# Mutating a minibinder against a bacterial nucleotidyltransferase domain protein

The target is a bacterial polymerase beta nucleotidyltransferase domain-containing protein.

Target sequence: MLETLRRVLEAEGGIAYALLFGSGGRGALTPTSDVDVAVELRPGTPRDTATLGRLAARLESAAGRRVDLILMEEAPAPLAYRIFRDGRVLLERDHAALVERKAQAILQYLDFKPVEERCADGVLRAATARG

Starting binder sequence: SFYEVLLLAYSSYLESKDEDEIERRLRELGYSEAVARIVARAVYRVASAILGPGDDIDALIRVLERRLRRHRERIEAAR

Here is the predicted structure of the unmutated complex.
């Protein structure tokens, strides 16, 4: 399955990198599990519904089961965190894009999630008052 | 700013991978004990979950340094 998924992804020239995440990324796929795939597209690559639908259909054919396809560009911060925490890289063409997105994920995750906790503890006010 | 604290803390993580060292570095830079402790703990937890031995540490450091520089330039330009 991983090799066939990688082959489909490699045939798509517009993919900068791709990860298998969720239960597949953790090595915990069951016979009934969906396959979760995240991709980042190169600048200028079409990302309309029809183009993404065709890619998803090709991945489903290769996997022999349902594939949930996620664009990294559109992933909310909690999802991007989980993708990198649990995911494994299937394809990497653009190292700089992958590094940049990973850096963004760790920064965005704390910027959103800890704000509530810090407000309760007063830490955010101290940090913003003087750097 | 809080964003600047995060950038500095993640940079320290990439150099040491040690929560206590992150806290120490933030205190050396003038952040309060409370801020340094909370931020070091949070950064260590997130970074250790996502970053591993296969990551390109030098490239990540360069990204964080660029973001810190751009952030400081933006703050300086604002009045």
């Amino acid at each position: 399955m991983l090799e066939t998924l990688r082959r489909v992804l490699e045939a798509e020239g517009g993919i900068a990198y791709a990860l298998l995440f969720g239960s597949g990324g953790r090595g915990a796929l069951t016979p009934t599990s969906d396959v979760d795939v995240a991709v980042e597209l190169r600048p200028g690559t079409p990302r309309d519904t029809a183009t993404l639908g065709r890619l998803a259909a090709r991945l489903e054919s290769a996997a022999g089961r349902r594939v949930d396809l996620i664009l990294m560009e559109e992933a909310p911060a909690p999802l991007a965190y989980r993708i990198f925490r649990d995911g494994r890289v299937l394809l990497e063409r653009d190292h700089a894009a992958l590094v940049e997105r990973k850096a963004q994920a760790i920064l965005q995750y704390l910027d959103f999630k800890p704000v509530e906790e810090r407000c309760a503890d007063g830490v955010l006010r101290a940090a913003t008052a003087r750097g | 700013s809080f964003y600047e604290v995060l950038l500095l803390a993640y940079s320290s993580y990439l150099e040491s991978k040690d929560e206590d060292e992150i806290e120490r570095r933030l205190r050396e830079l003038g952040y309060s004990e409370a801020v340094a402790r909370i931020v070091a703990r949070a950064v260590y937890r997130v970074a250790s979950a996502i970053l591993g031995p296969g990551d390109d540490i030098d490239a990540l450091i360069r990204v964080l340094e660029r973001r810190l520089r751009r952030h400081r330039e933006r703050i300086e330009a604002a009045r």

All structures and outcomes here are computed rather than measured, with each effect inferred by comparing predicted interfaces.

## V46Y/A59N

In the starting design, our first reference, binder Val46 sits on helix 3 among the target's Tyr81, Ile106, Tyr109 and Leu110, while Ala59 on helix 4 touches target Val99.

The pair is predicted to destabilize the complex greatly and is dropped. The variant cannot be placed reliably, but tyrosine may be too bulky for the space valine fills.

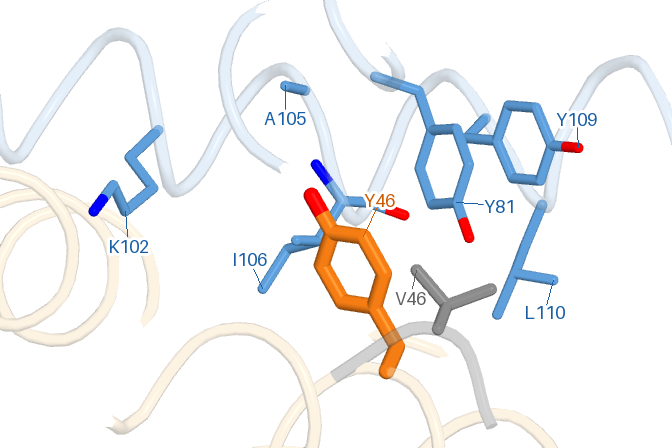
V46Y overlaid on the reference pose, with the old side chain gray, the new one orange and target residues, including Tyr81, Ile106 and Leu110, blue. Throughout, dashed lines are the polar contacts of just the one model drawn; the description keeps to bonds found in a majority of the models.

## F2E/L6I/L60A

On binder helix 1, Phe2 grazes target Leu110 and Asp111, and Leu6 rests against Leu110. Leu60 on helix 4 covers target Val99 and Ala103.

This variant is predicted to destabilize the complex, so the reference stands. In a shifted pose, Glu2 reaches target Thr128 and Ile6 keeps Leu110, but Ala60 only skims its former partners. Lost hydrophobic contact there plausibly contributes.

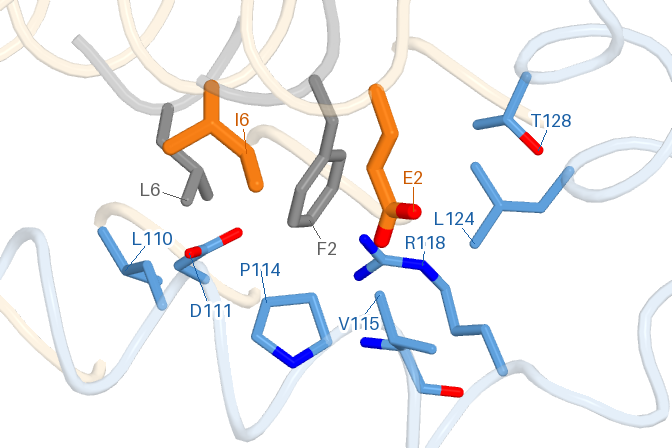
F2E and L6I, with target residues including Leu110, Asp111 and Thr128.

## A42D/V46F

Binder Ala42 lies one turn from Val46, and both touch target Leu110.

Strong destabilization is predicted, and neither mutation is kept. Asp42 forms a salt bridge with target Arg118, but Phe46 lacks valine's contact with Ile106, and binder Tyr3 and Leu6 lose their hold on the target. The new charge pair apparently cannot offset the disturbed packing.

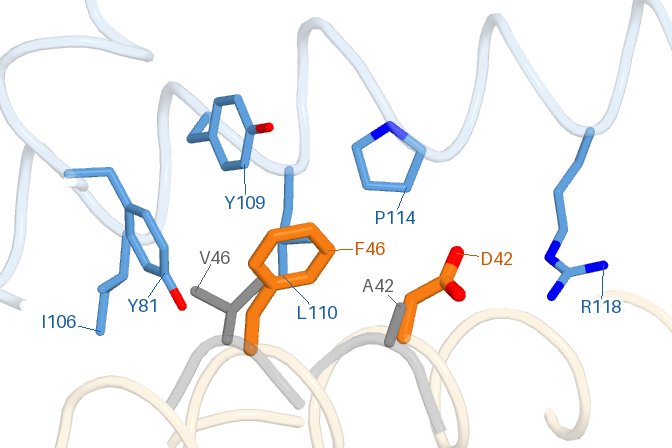
V46F and A42D, with target residues including Tyr81, Leu110 and Arg118.

## Y10R/I38L/L51M

Tyr10 on binder helix 1 lies against target Ile106, Leu107 and Leu110 and hydrogen-bonds to the Ile106 backbone. Ile38 on helix 3 brushes target Arg118, and loop residue Leu51 meets target Lys102.

The mutations are predicted to destabilize the complex severely and are discarded. No dependable pose emerges, though placing a charged arginine on a hydrophobic patch is a likely cost.

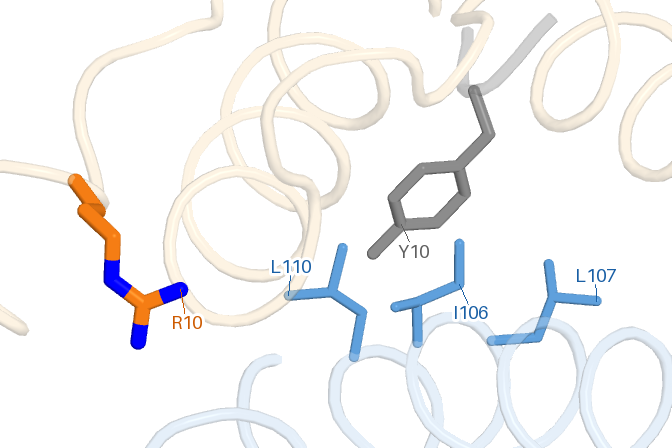
Y10R overlaid on the reference pose beside target Ile106, Leu107 and Leu110.

## F2Y/I38R/A49P

Binder Phe2 and Ile38 make only glancing contacts, whereas Ala49 on helix 3 touches target Tyr81 and Arg85.

Together these mutations are predicted to stabilize the complex, and the variant becomes the reference. Tyr2 meets target Phe112, Pro49 keeps Arg85, and the backbones of binder Val46 and Ile50 gain hydrogen bonds to target Tyr81 and Lys102. These gains may outweigh any repulsion between Arg38 and the nearby target Arg118, but no single mutation can be credited.

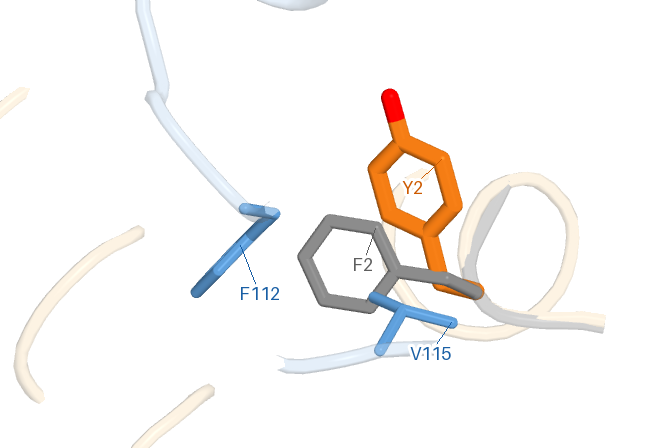
F2Y beside target Phe112 and Val115, with the old binder overlaid on the new pose.

## S1D/Y2I/Y31L

Binder Ser1 has no lasting target contact, Tyr2 leans on target Phe112, and loop residue Tyr31 touches target Val123.

The prediction is a much less stable complex, so the reference is retained. The binding pose is uncertain; removing two aromatic rings may loosen the edges of the interface.

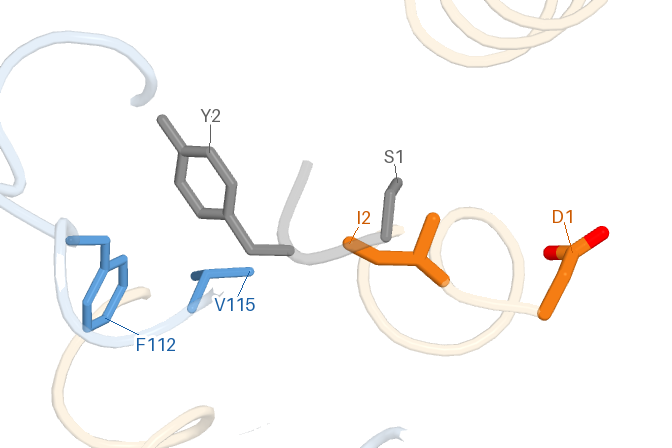
Y2I and S1D overlaid on the reference pose, with target Phe112 and Val115.

## R38D/V46I/V63K

Binder Arg38 is near target Arg118, Val46 occupies its hydrophobic site, and Val63 on helix 4 touches target Glu100 and Ala103.

This combination is predicted to destabilize the complex sharply and is set aside. Without a trustworthy pose, contacts cannot explain why. Crowding at position 46 and a long, charged side chain at 63 are both candidates.

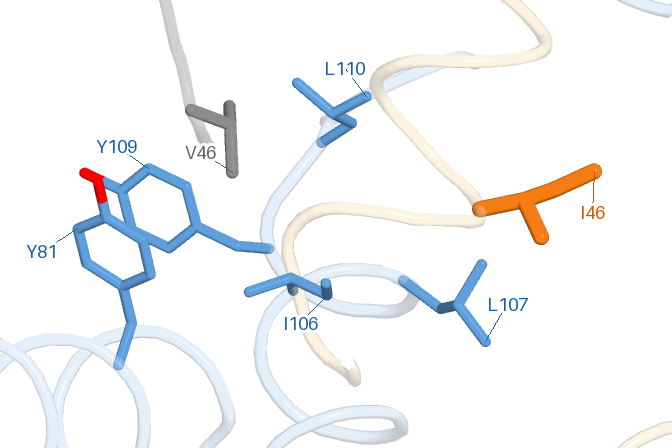
V46I overlaid on the reference pose, among target residues including Tyr81, Ile106 and Tyr109.

## Y2W/P49Y

The binder's Tyr2 and Pro49 contact target Phe112 and Arg85, respectively.

Enlarging both is predicted to destabilize the complex greatly, and the reference stays. The larger rings may not fit, although the variant's placement is too uncertain to tell.

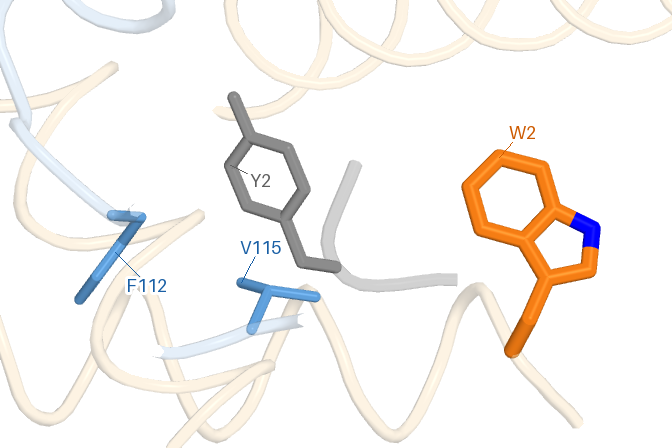
Y2W overlaid on the reference pose beside target Phe112 and Val115.

## S16T/R70E

Neither Ser16 on binder helix 1 nor Arg70 on helix 4 touches the target consistently.

Predicted stability is essentially unchanged, and the pair is not adopted. Thr16 and Glu70 also stay clear of the target, which probably explains the tolerance.

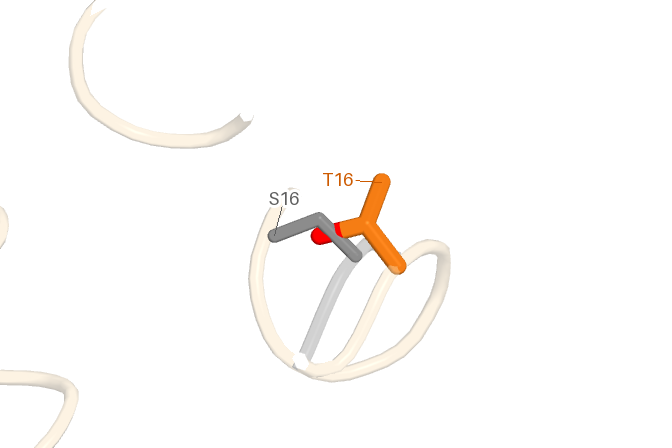
S16T, with no target residue close enough to draw.

## L6N/I61K

In the current reference, binder Leu6 rests on target Phe112, while Ile61 on helix 4 has no regular partner on the target.

The variant is predicted to stabilize the complex and takes over as the reference. Asn6 touches target Leu110, Lys61 remains out of contact, and the binder shifts. Its Tyr10, Val43 and Leu51 gain contacts with target Ala103, Leu110 and Ile106, respectively. In exchange, Tyr10 loses its hydrogen bond, and both Tyr10 and Ala42 ease away from Leu110. The benefit may come from this overall reseating, as neither new side chain explains it directly.

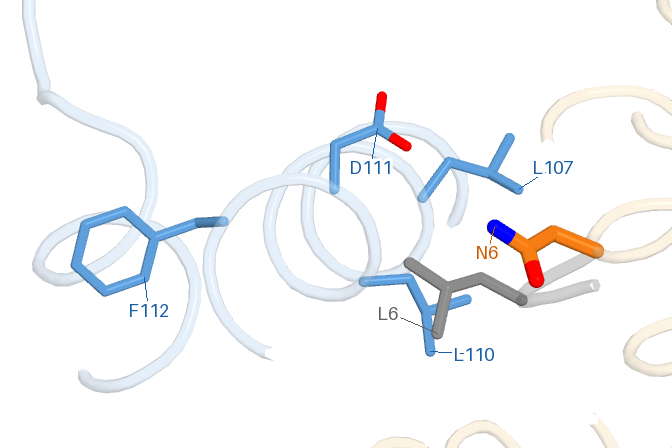
L6N with target Leu107, Leu110, Asp111 and Phe112.

## Y10D/R38H

Binder Tyr10 now covers target Ala103, Ile106 and Leu107, and Arg38 has no persistent contact.

A large predicted destabilization rules this variant out. His38 reaches target Ala120 in an altered pose, but Asp10 disengages, and binder Asn6 and Leu7 lose their contacts too. As with Y10R, a charged residue seems a poor substitute on this nonpolar surface.

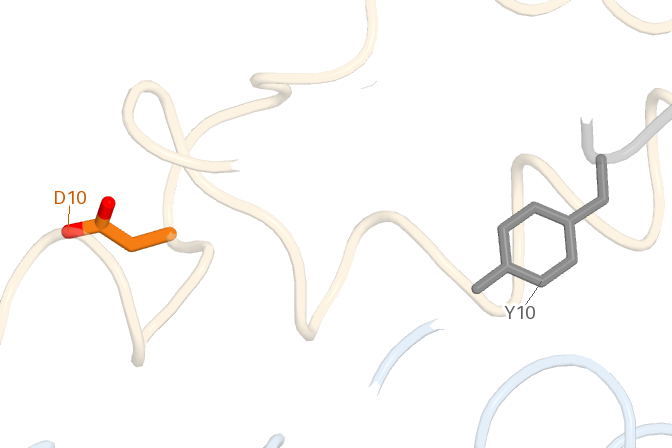
Y10D with the old binder overlaid on the new pose and no target residue close enough to draw.

## V63K/R67N

On binder helix 4, Val63 touches target Glu100 and Ala103. Arg67 forms a salt bridge with target Glu100, hydrogen-bonds to Gln104 and lies along Leu107.

These mutations are predicted to destabilize the complex heavily and are not kept. The pose moves and Lys63 pairs with Glu100, but Asn67 holds nothing, and binder Ala59 leaves target Val99. A relocated salt bridge probably cannot replace everything the long arginine supplies.

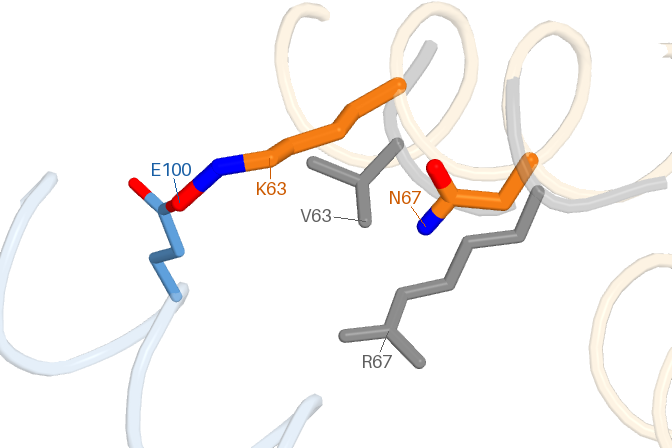
V63K and R67N near target Glu100, with the old binder overlaid on the new pose.

## R38E/R67K

Binder Arg38 is still unengaged, while Arg67 spans target Glu100, Gln104 and Leu107.

The complex is predicted to be about as stable as before, so the reference holds. Glu38 gains a salt bridge with target Arg118, and Lys67 keeps Glu100 and Leu107 but loses Gln104. Lysine may preserve enough of arginine's role, or a gain and a loss may cancel.

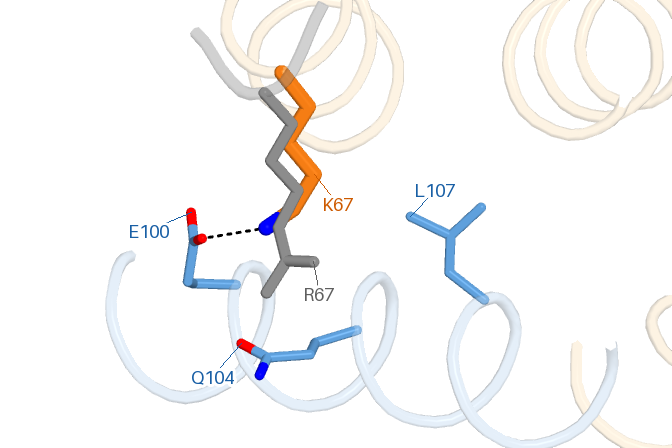
R67K with target Glu100, Gln104 and Leu107.

## V46M/D56A

Binder Val46 nestles among target Tyr81, Ile106, Tyr109 and Leu110, and loop residue Asp56 touches and hydrogen-bonds to target His95.

Here the prediction is marked destabilization, and the variant is dropped. Met46 misses Ile106, while Ala56 holds His95 only through a backbone hydrogen bond. As the binder shifts, helix 4 loses contacts, including Arg67's salt bridge. Every variant with a larger residue at 46 has fared badly, suggesting a tight site, although each carries other mutations.

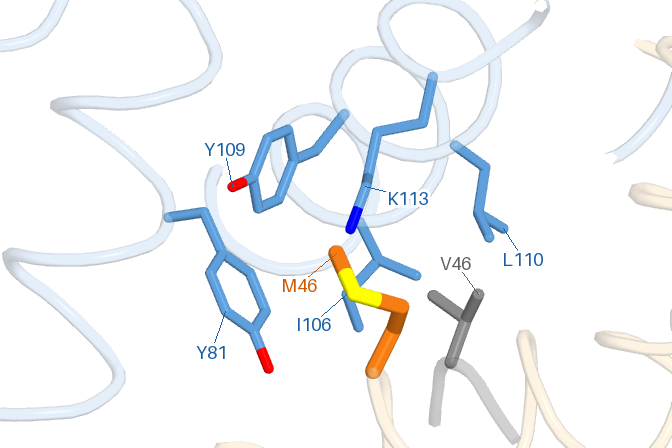
V46M among target residues including Tyr81, Ile106, Tyr109 and Leu110.

## A42V/A59I

Binder Ala42 only grazes target Leu110, and Ala59 sits against target Val99.

Little change in stability is predicted, leaving the reference in place. Val42 reaches target Lys113, and Ile59 spreads over Ala96, Val99 and Glu100. The pose shifts, adding some contacts elsewhere but removing others at binder Leu7, Tyr10 and Leu51, so the extra bulk appears to trade one set for another.

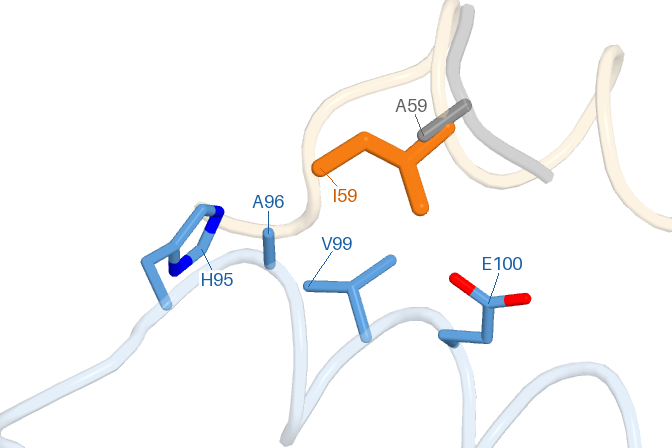
A59I with target His95, Ala96, Val99 and Glu100, the old binder overlaid on the new pose.

## Y10F/R70E

The ring of binder Tyr10 lies on target Ala103, Ile106 and Leu107, without its original hydrogen bond. Arg70 makes no sustained contact.

This pair is predicted to stabilize the complex and is carried forward as the reference. Phe10 keeps the same partners, Glu70 stays off the target, and binder Val63 loses Ala103. Removing a hydroxyl from a nonpolar site may lower the cost of shedding water. That would fit the neutral result for S16T/R70E, though Y10F is not tested alone.

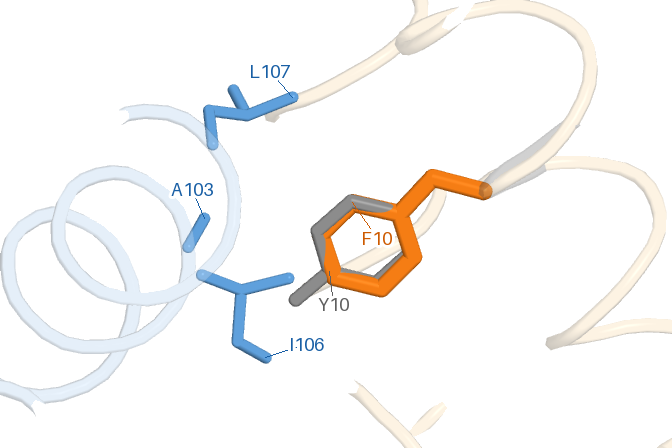
Y10F with target Ala103, Ile106 and Leu107, the old binder overlaid on the new pose.

## Y2Q/N6M

Binder Tyr2 now only brushes target Asp111, and Asn6 touches target Leu110.

The mutations are predicted neither to stabilize nor to destabilize the complex appreciably, and are not adopted. Despite a shift in pose, Gln2 and Met6 keep the same partners, suggesting that these positions are fairly permissive in this reference.

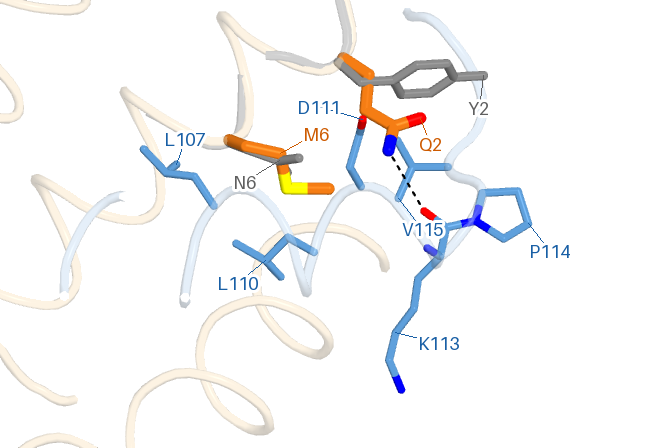
Y2Q and N6M near target residues including Leu110 and Asp111, with the old binder overlaid on the new pose.

## F10M/L29Y/R38E

Binder Phe10 covers target Ala103, Ile106 and Leu107. Leu29 on helix 2 makes a backbone hydrogen bond to target Arg130, and Arg38 skims target Asp121 and Val123.

Predicted stability stays about level, and the reference is unchanged. Met10 contacts target Ile106 and Leu110, Tyr29 and Glu38 find no steady partners, and binder Leu51 loses Lys102. Methionine's hydrophobic side chain may be an adequate stand-in for the ring.

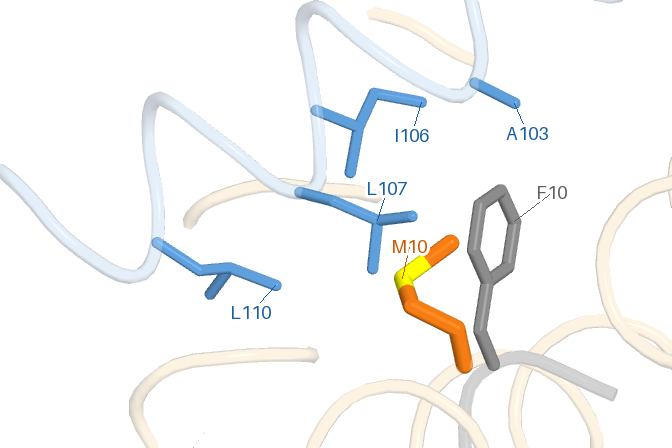
F10M with target Ala103, Ile106, Leu107 and Leu110.

## What this target wants from a binder

The best design carries F2Y/L6N/Y10F/I38R/A49P/I61K/R70E. It is predicted to form a far more stable complex than the starting design, with a confidently modelled interface.

Final binder sequence: SYYEVNLLAFSSYLESKDEDEIERRLRELGYSEAVARRVARAVYRVASPILGPGDDIDALKRVLERRLREHRERIEAAR

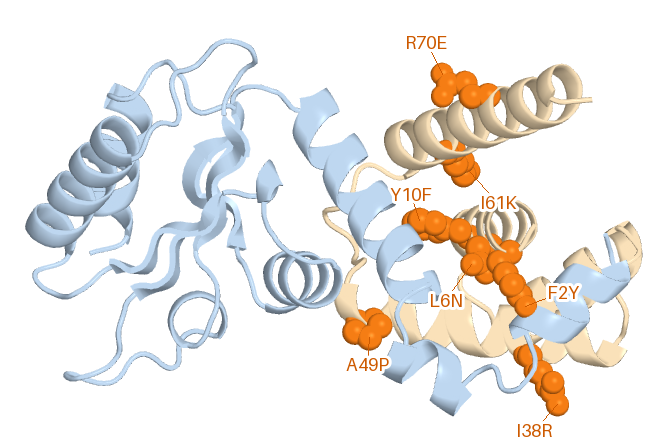
The final complex, with the target pale blue, the binder pale orange and side chains that differ from the start as orange spheres.

The predictions favor hydrophobic coverage of target Ala103, Ile106, Leu107 and Leu110. Binder position 10 suits phenylalanine or methionine, supported by Leu7, Val43 and Leu60. A compact valine is preferred at 46, beside target Tyr81 and Tyr109. Binder Ile50, never mutated, extends this core to target Phe84, Arg85 and Lys102.

Around the core, the favored designs keep a long, positive side chain at 67 for target Glu100, which also pairs with binder Arg66. Binder Asp55 and Asp56 engage target Lys102 and His95, and the backbone at 29 and 30 holds target Arg130. Positions 38 and 70 appear to accept either charge.

The predictions disfavor variants with a charge at 10, extra bulk at 46, lysine at 63, or shortened side chains at 56, 60 or 67, although all these lessons come from combined mutations. They give little reason to add a peripheral salt bridge at the expense of existing packing.